# Shaping a minibinder for a bacterial LTXXQ motif family protein

The target, an LTXXQ motif family protein: MKKALILLILCFTTALFAQSKHEKIKALKVAHITKELDLTTKEAEEFWPIYNASEEKLHALRRTERKEIIKKIKDDFESLTNAEATALIEKSITIKEKELETFRQLVKDLKGIIPPKKIILLRKAEEDFKRQLLERFKKKRGN

The starting minibinder: QDLENLDDPEAVSRLIEIYLSMDPEDSSNAFNYAEDVVRDIDEEEGEEEELDEDELEEKKSELFLKALYEYIKFFYL

Modelled complex:
């Protein structure tokens, strides 16, 4: 394959979507989790839309925590009043409650789609992927 | 100290060692933070650069590791 053709394909896909950058890492995660949970083709077709919807909710919650809580603490801690700190604590608790509800809903939605034993494996598969991705990033930095 | 230069492979190795030594809940929070930061940056910048696949992944890994370090420095170190 000519390097010029590969470059054109990458430029085109990159120029189309920031989503294409996100899709590379997402494809690695999809492959890893599908393999580690031993999902059949049918199970994967039903699992992934549900899991992706759950992840979108978590992303929105984490973005809120980052922009409204973590940023405030990092930038303004020395001037933070007790009333402001109380409000941040309450917001943090609300976010954690919503994260738990998001997980509860994920488990509920997966019921009857994949066996509960595969649902239990999900956390381990996610953590294994995180380690795999960090080793990949280390390799990219170290050569 | 050495973690501030993430172009240095030894600094990246030390960051990963710190990550692996953390309690799983803390390390998961750090990872998720970095992942979400990189995703937000990708969505905001769009298609402004022409990079091959390897150069793109290198840029993403740099952004990820910097975000990971910033979180761990602030909340763990």
């Amino acid at each position: 394959m000519k390097k010029a053709l590969i470059l054109l394909i990458l430029c085109f896909t990159t120029a189309l979507f920031a989503q294409s950058k996100h899709e590379k890492i997402k494809a690695l995660k999809v492959a890893h989790i599908t393999k580690e949970l031993d999902l059949t083709t049918k199970e994967a077709e039903e699992f992934w839309p549900i899991y992706n919807a759950s992840e979108e909710k978590l992303h929105a919650l984490r973005r809120t925590e980052r922009k409204e809580i973590i940023k405030k603490i990092k930038d303004d801690f020395e001037s933070l009043t007790n009333a402001e700190a109380t409000a941040l604590i309450e917001k943090s608790i609300t976010i954690k409650e919503k994260e738990l509800e998001t997980f509860r809903q994920l488990v509920k939605d997966l019921k009857g789609i994949i066996p509960p034993k595969k649902i239990i494996l999900l956390r381990k598969a996610e953590e294994d992927f995180k380690r795999q991705l960090l080793e990949r990033f280390k390799k990219k930095r170290g050569n | 100290q050495d973690l501030e230069n993430l172009d240095d492979p030894e600094a990246v190795s030390r960051l990963i060692e710190i990550y692996l030594s953390m309690d799983p809940e803390d390390s998961s929070n750090a990872f998720n933070y970095a992942e979400d930061v990189v995703r937000d940056i990708d969505e905001e910048e769009g298609e402004e650069e022409e990079l091959d696949e390897d150069e793109l992944e290198e840029k993403k890994s740099e952004l990820f590791l910097k975000a990971l370090y910033e979180y761990i420095k602030f909340f763990y170190l």

All structures and binding outcomes here are computed rather than measured, and may be mistaken.

## The binder's loops and third helix

Problem 1. The starting design is our first template. Its loop residues E47 and L51 make no lasting contact with the target. What follows from E47D and L51D?

Solution. The variant ranks lower. Neither aspartate engages the target, and among several shifts elsewhere, binder D7 and D54 lose their salt bridges to target R141 and K140. Contacts at the mutated sites do not explain the result.

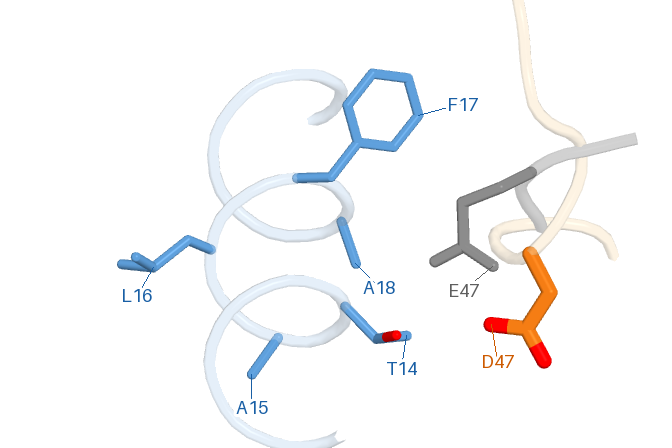
E47D with target residues T14 to A18; close-ups show the old side chain in gray, the new one in orange and the target in blue. In every panel, a dashed line is a polar contact in that particular model; the text goes by what most predictions agree on, which may be fewer bonds.

Problem 2. In helix 3, binder E62 lies against target R141 and forms a salt bridge with it, while L68 grazes target L134. How do E62Y and L68M fare?

Solution. They are expected to enhance affinity, and both enter the template. Y62 rests on R141 without the salt bridge, and M68 settles against L134. Flexible methionine may reach this hydrophobic spot more easily than leucine, though either mutation could be responsible.

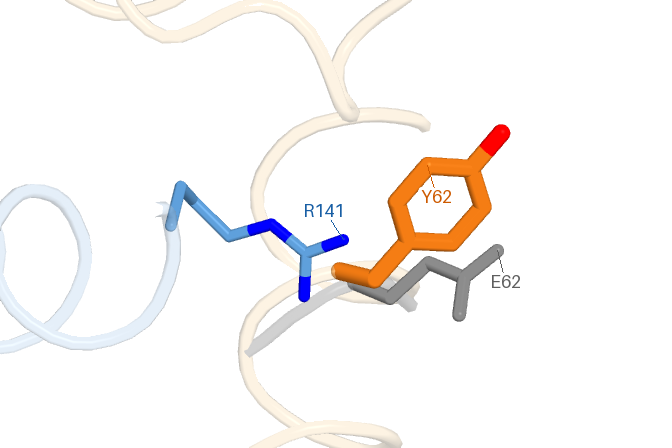
E62Y beside target R141.

Problem 3. Binder loop residue L6 makes a backbone hydrogen bond to target R141, and F75, late in helix 3, covers target I70. What do L6Y and F75D do?

Solution. The calculation strongly disfavors them and cannot place the binder reliably. Facing isoleucine with a charge instead of a hydrophobic ring is a plausible cause, but L6Y may contribute.

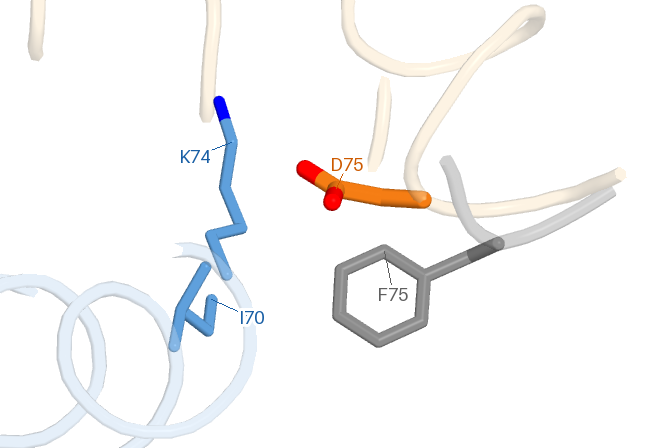
F75D laid onto the template's pose, with target I70 and K74.

## Around the target's basic side chains

Problem 4. In helix 2, binder N32 leans on target R62, and D40 forms salt bridges with target R63 and R66. Where do N32E and D40Y leave the design?

Solution. It ranks far lower, with no dependable binding arrangement to inspect. Losing the acid that paired with those arginines could be costly, although this round cannot separate that from N32E.

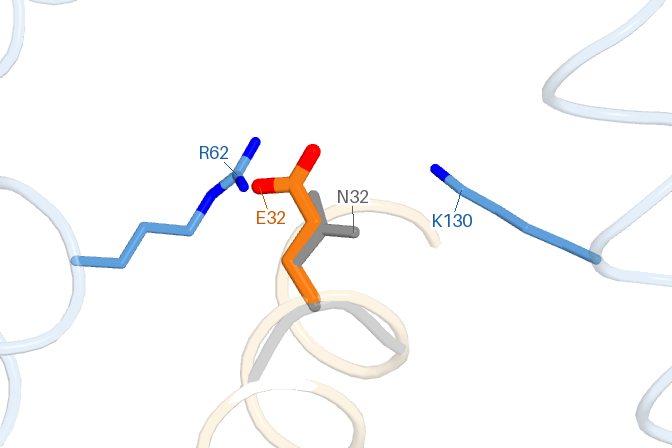
N32E laid onto the template's pose, with target R62 and K130.

Problem 5. Binder loop residue D7 pairs with the charge of target R141, and L56 in helix 3 brushes target K21. What should we expect of D7L and L56Y?

Solution. Predicted affinity is about the same, so the template stays. Y56 lies against target K21 and H22 and hydrogen-bonds to the histidine, while L7 hardly reaches R141. A gain at one site may offset a loss at the other.

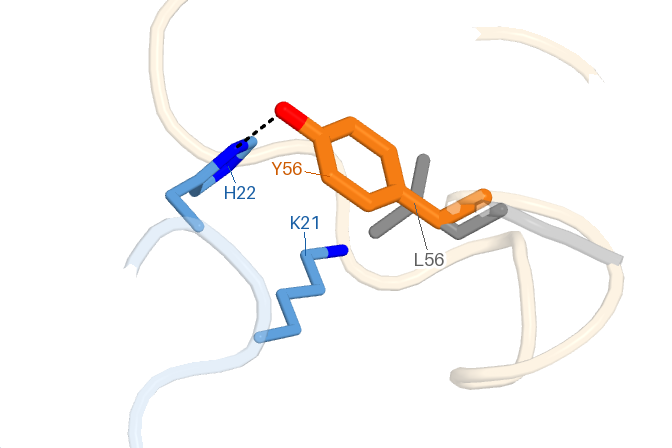
L56Y with target K21 and H22.

Problem 6. In helix 3, binder E53 lightly touches target K24, and M68 sits against target L134. What happens with E53D and M68L?

Solution. This variant is expected to be a much weaker binder. D53 only skims target K21 and H22, L68 makes slight contact with L134, and binder I16 loses L134 too. Thinner hydrophobic cover there would fit round 2, but the shorter acid at 53 may also matter.

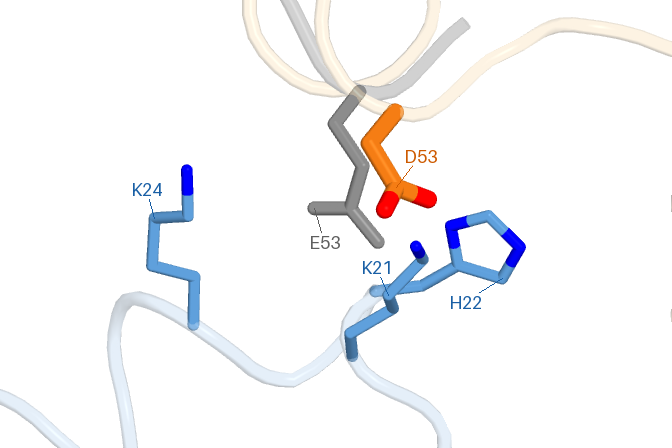
E53D with target K21, H22 and K24.

Problem 7. Binder I16 in helix 1 rests on target L134 and K138, while N32 meets target R62. How do I16T and N32S compare?

Solution. The design is predicted to bind more weakly. S32 still meets R62, but T16 leaves L134 and only grazes target E135 and K138. Small, polar threonine probably fills the space less well, though its effect is not isolated.

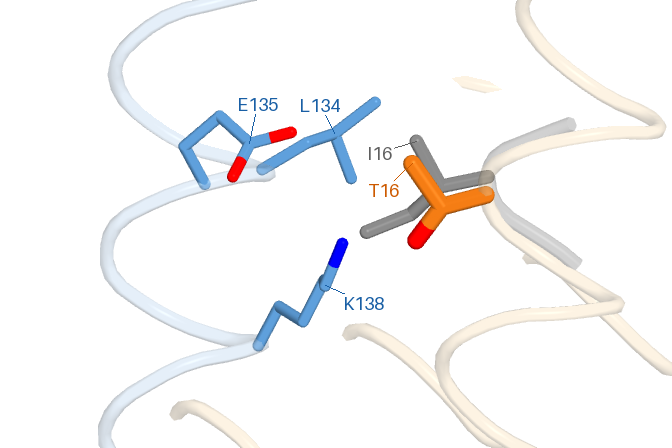
I16T with target L134, E135 and K138.

Problem 8. Binder R39 in helix 2 forms a salt bridge with target E56 and hydrogen-bonds to H59. Binder E58 in helix 3 holds target R141 by a salt bridge and a backbone hydrogen bond. What comes of R39L and E58D?

Solution. The ranking hardly moves, and neither is kept. L39 lies against H59 without arginine's polar bonds, and D58 preserves both links to R141. The bridge to E56 appears dispensable here.

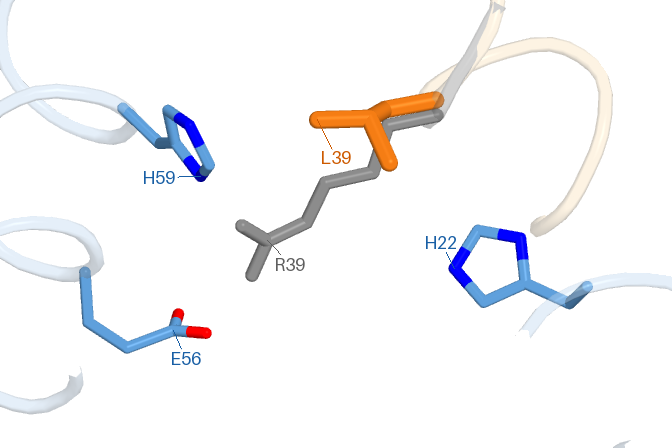
R39L with target H22, E56 and H59.

Problem 9. Binder E43 in helix 2 has no stable target partner. E57 in helix 3 lies against target K24, R136 and K140, forming salt bridges with each. What is the effect of E43Q and E57Q?

Solution. They are expected to reduce affinity sharply. Q43 remains unengaged, and Q57 retains only its packing against K24. The likely cost is that neutral glutamine gives up the hold on this basic cluster and offers nothing in exchange, though E43Q may play a part.

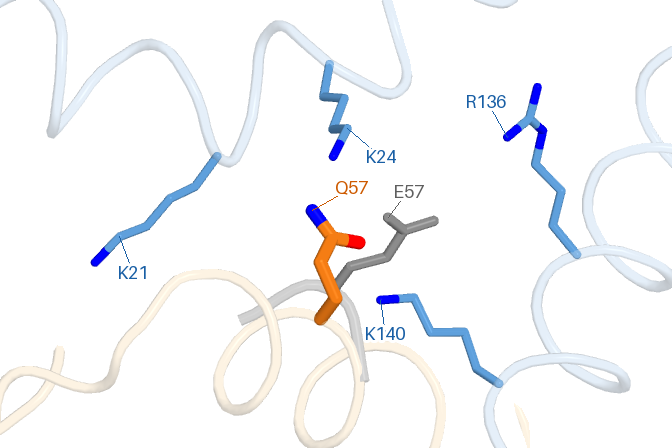
E57Q with target K21, K24, R136 and K140.

## The target's surface near K21, K24 and F137

Problem 10. Binder L20 in helix 1 contacts target R131, and K60 in helix 3 just reaches target H22. How does the calculation treat L20Y and K60L?

Solution. It favors them, and the variant becomes the template. Y20 keeps R131 and adds a hydrogen bond to target E135. L60 nestles among target K21, K24, I25 and F137, and binder E35 now engages H22. Leucine plausibly suits these hydrophobic groups and lysine stems better than another positive charge, but Y20 may share the credit.

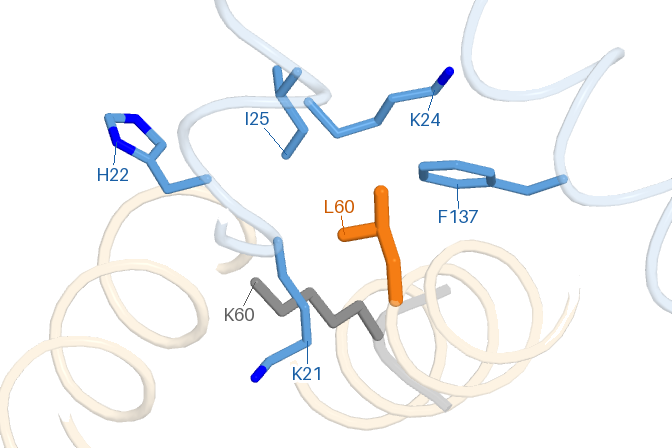
K60L with target K21, H22, K24, I25 and F137.

Problem 11. Binder D7 has its salt bridge to target R141, and S28 in helix 2 hydrogen-bonds to target K130. What if we make D7G and S28K?

Solution. The variant ranks about level and is set aside. Both bonds disappear, leaving only glancing contacts, which suggests that neither is essential.

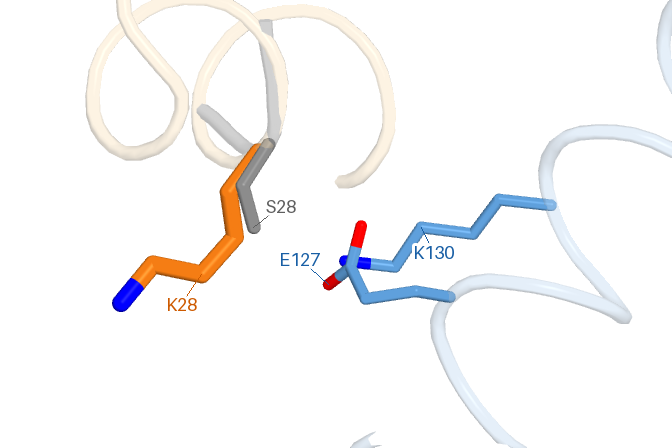
S28K with target E127 and K130.

Problem 12. Binder Y33 in helix 2 leans on target R66, and E53 now forms a salt bridge with target K24. What do Y33D and E53W bring?

Solution. Little changes in expected affinity, and the template stands. D33 forms a salt bridge with R66, while W53 lies along K24. One site trades packing for charge pairing and the other does the reverse, perhaps evenly.

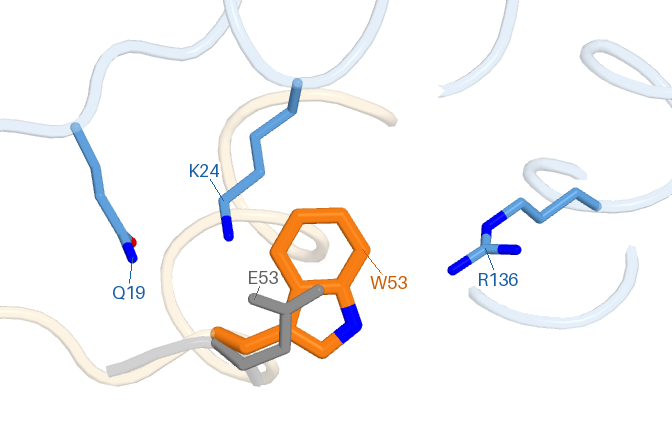
E53W with target Q19, K24 and R136.

Problem 13. In helix 3, binder S61 fits against target F137, K140 and R141, and Y71 skims target I70. How do S61D and Y71I turn out?

Solution. A weaker binder is expected. Yet D61 keeps F137 and gains salt bridges to target K21 and K140, and I71 contacts I70 more fully. Binder D54 loses its own bridge to K140, so the new acid may compete with it; removing the ring at 71 could also cost something.

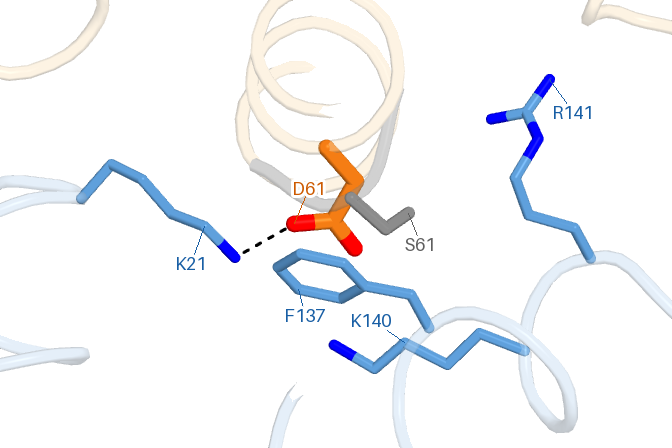
S61D with target K21, F137, K140 and R141.

Problem 14. Binder loop residue E47 now brushes target A18, and L60 sits among target K21, K24, I25 and F137. What results from E47D and L60I?

Solution. The calculation has no clear preference, so the template is retained. D47 has no lasting contact, and I60 keeps leucine's partners, although binder E35 loses target H22 and I25. Either branched hydrophobic side chain seems to fit.

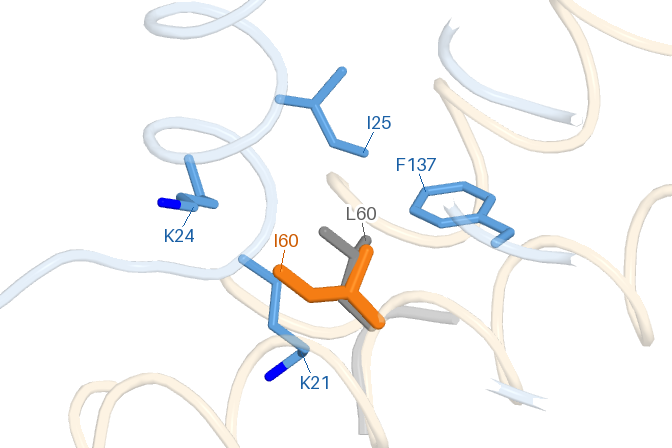
L60I with target K21, K24, I25 and F137.

## Target H59 and the stretch from L134 to R141

Problem 15. Binder R39 contacts target H22 and H59 and bridges to E56, while binder Y62 rests on target R141. Where do R39Q and Y62W rank?

Solution. They rank alongside the template and are not adopted. Q39 keeps both histidines and hydrogen-bonds to E56, and W62 still covers R141. Each replacement apparently does much the same job as before.

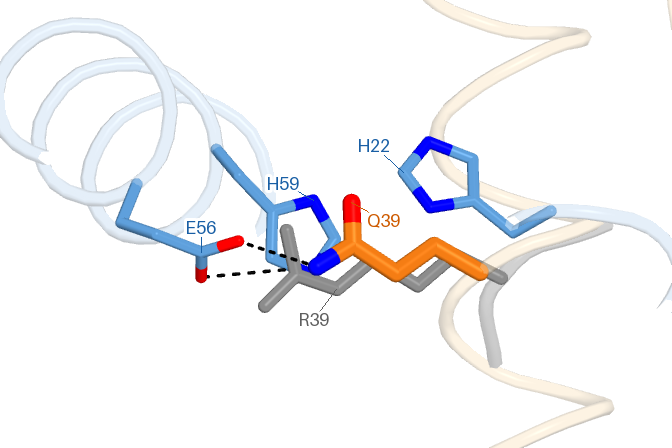
R39Q with target H22, E56 and H59.

Problem 16. Binder R39 has those same partners, and L65 in helix 3 lies against target F137 and R141. What about R39M with L65Y?

Solution. The variant is predicted to bind far more weakly. M39 keeps the histidines but loses E56. Y65 adds contacts with target L134 and K138 and a hydrogen bond to the L134 backbone, while binder Y20 and E35 lose their hydrogen bonds. Since other mutations at 39 are tolerated, the likelier cause is a bulky tyrosine disturbing the surrounding fit.

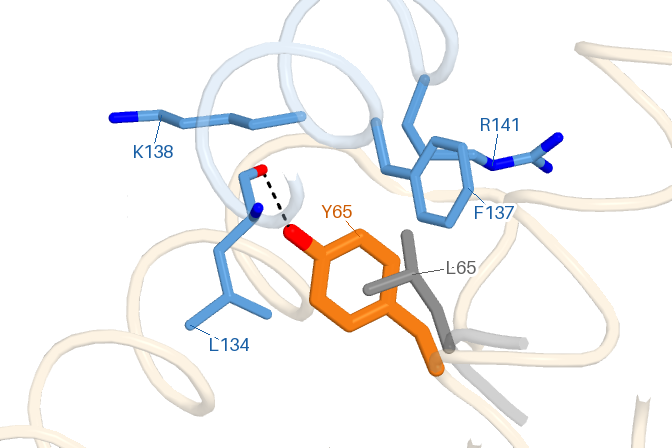
L65Y with target L134, F137, K138 and R141.

Problem 17. Binder S13 in helix 1 scarcely meets target K138, and E58 has its salt bridge and backbone hydrogen bond to target R141. How does the design respond to S13T and E58S?

Solution. Computed affinity holds steady, and so does the template. T13 settles against K138, while S58 keeps the backbone bond and replaces the salt bridge with a hydrogen bond. A neutral polar group may suffice at 58.

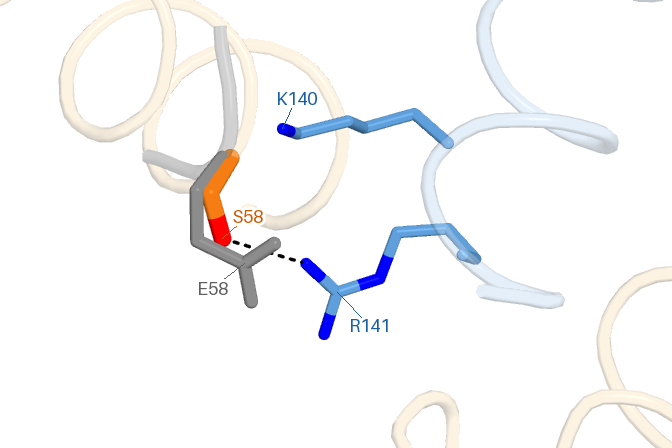
E58S with target K140 and R141.

Problem 18. Binder R39 still meets target H22, E56 and H59. Binder E57 lies against target R136 and K140, with a salt bridge to R136. What do R39K and E57W yield?

Solution. The ranking is essentially unchanged, and neither is carried forward. K39 preserves arginine's contacts. W57 loses the salt bridge but spreads over target K24, L28, L133, R136, F137 and K140. This broad packing may repay the lost charge, as glutamine in round 9 could not.

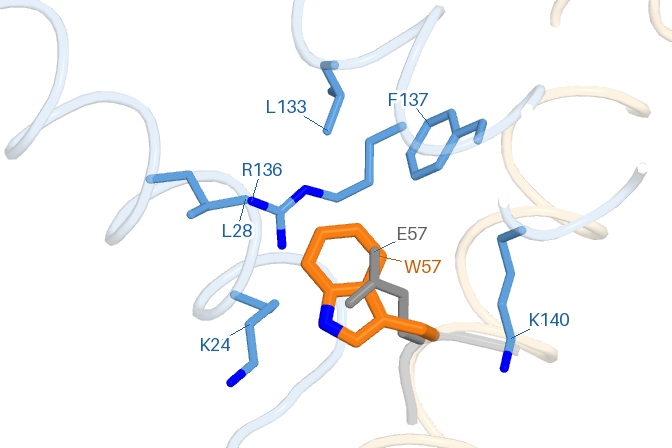
E57W with target K24, L28, L133, R136, F137 and K140.

## The whole interface

The best design is the template from round 10, which carries L20Y, K60L, E62Y and L68M and ranks far higher than the start.

Its sequence: QDLENLDDPEAVSRLIEIYYSMDPEDSSNAFNYAEDVVRDIDEEEGEEEELDEDELEEKLSYLFLKAMYEYIKFFYL

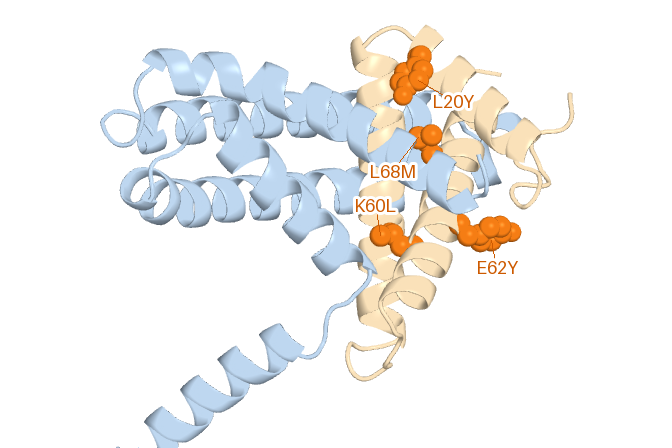
The final complex, with the target in pale blue, the binder in pale orange and side chains that differ from the start as orange spheres.

The predictions favor a hydrophobic face on binder helix 3 that covers target I25, L134 and F137: leucine or isoleucine at 60, with F64, L65 and M68. Around it they favor I16, a tyrosine at 20 reaching target E135, and an aromatic ring at 62 against target R141. Binder F75 covers target I70.

The target's many basic residues are met by binder acids, notably D40 and E57, although a broadly packing tryptophan is tolerated at 57. Binder positions 7, 28, 39 and 58 appear permissive.

The calculation disfavors variants with threonine at 16, tyrosine at 40 or 65, glutamine at 57, aspartate at 61 or 75, or a return to leucine at 68. Each comes with a second mutation, so these warnings are inferences. Even added salt bridges and hydrogen bonds can accompany a lower rank, so a new contact is best judged together with what it displaces.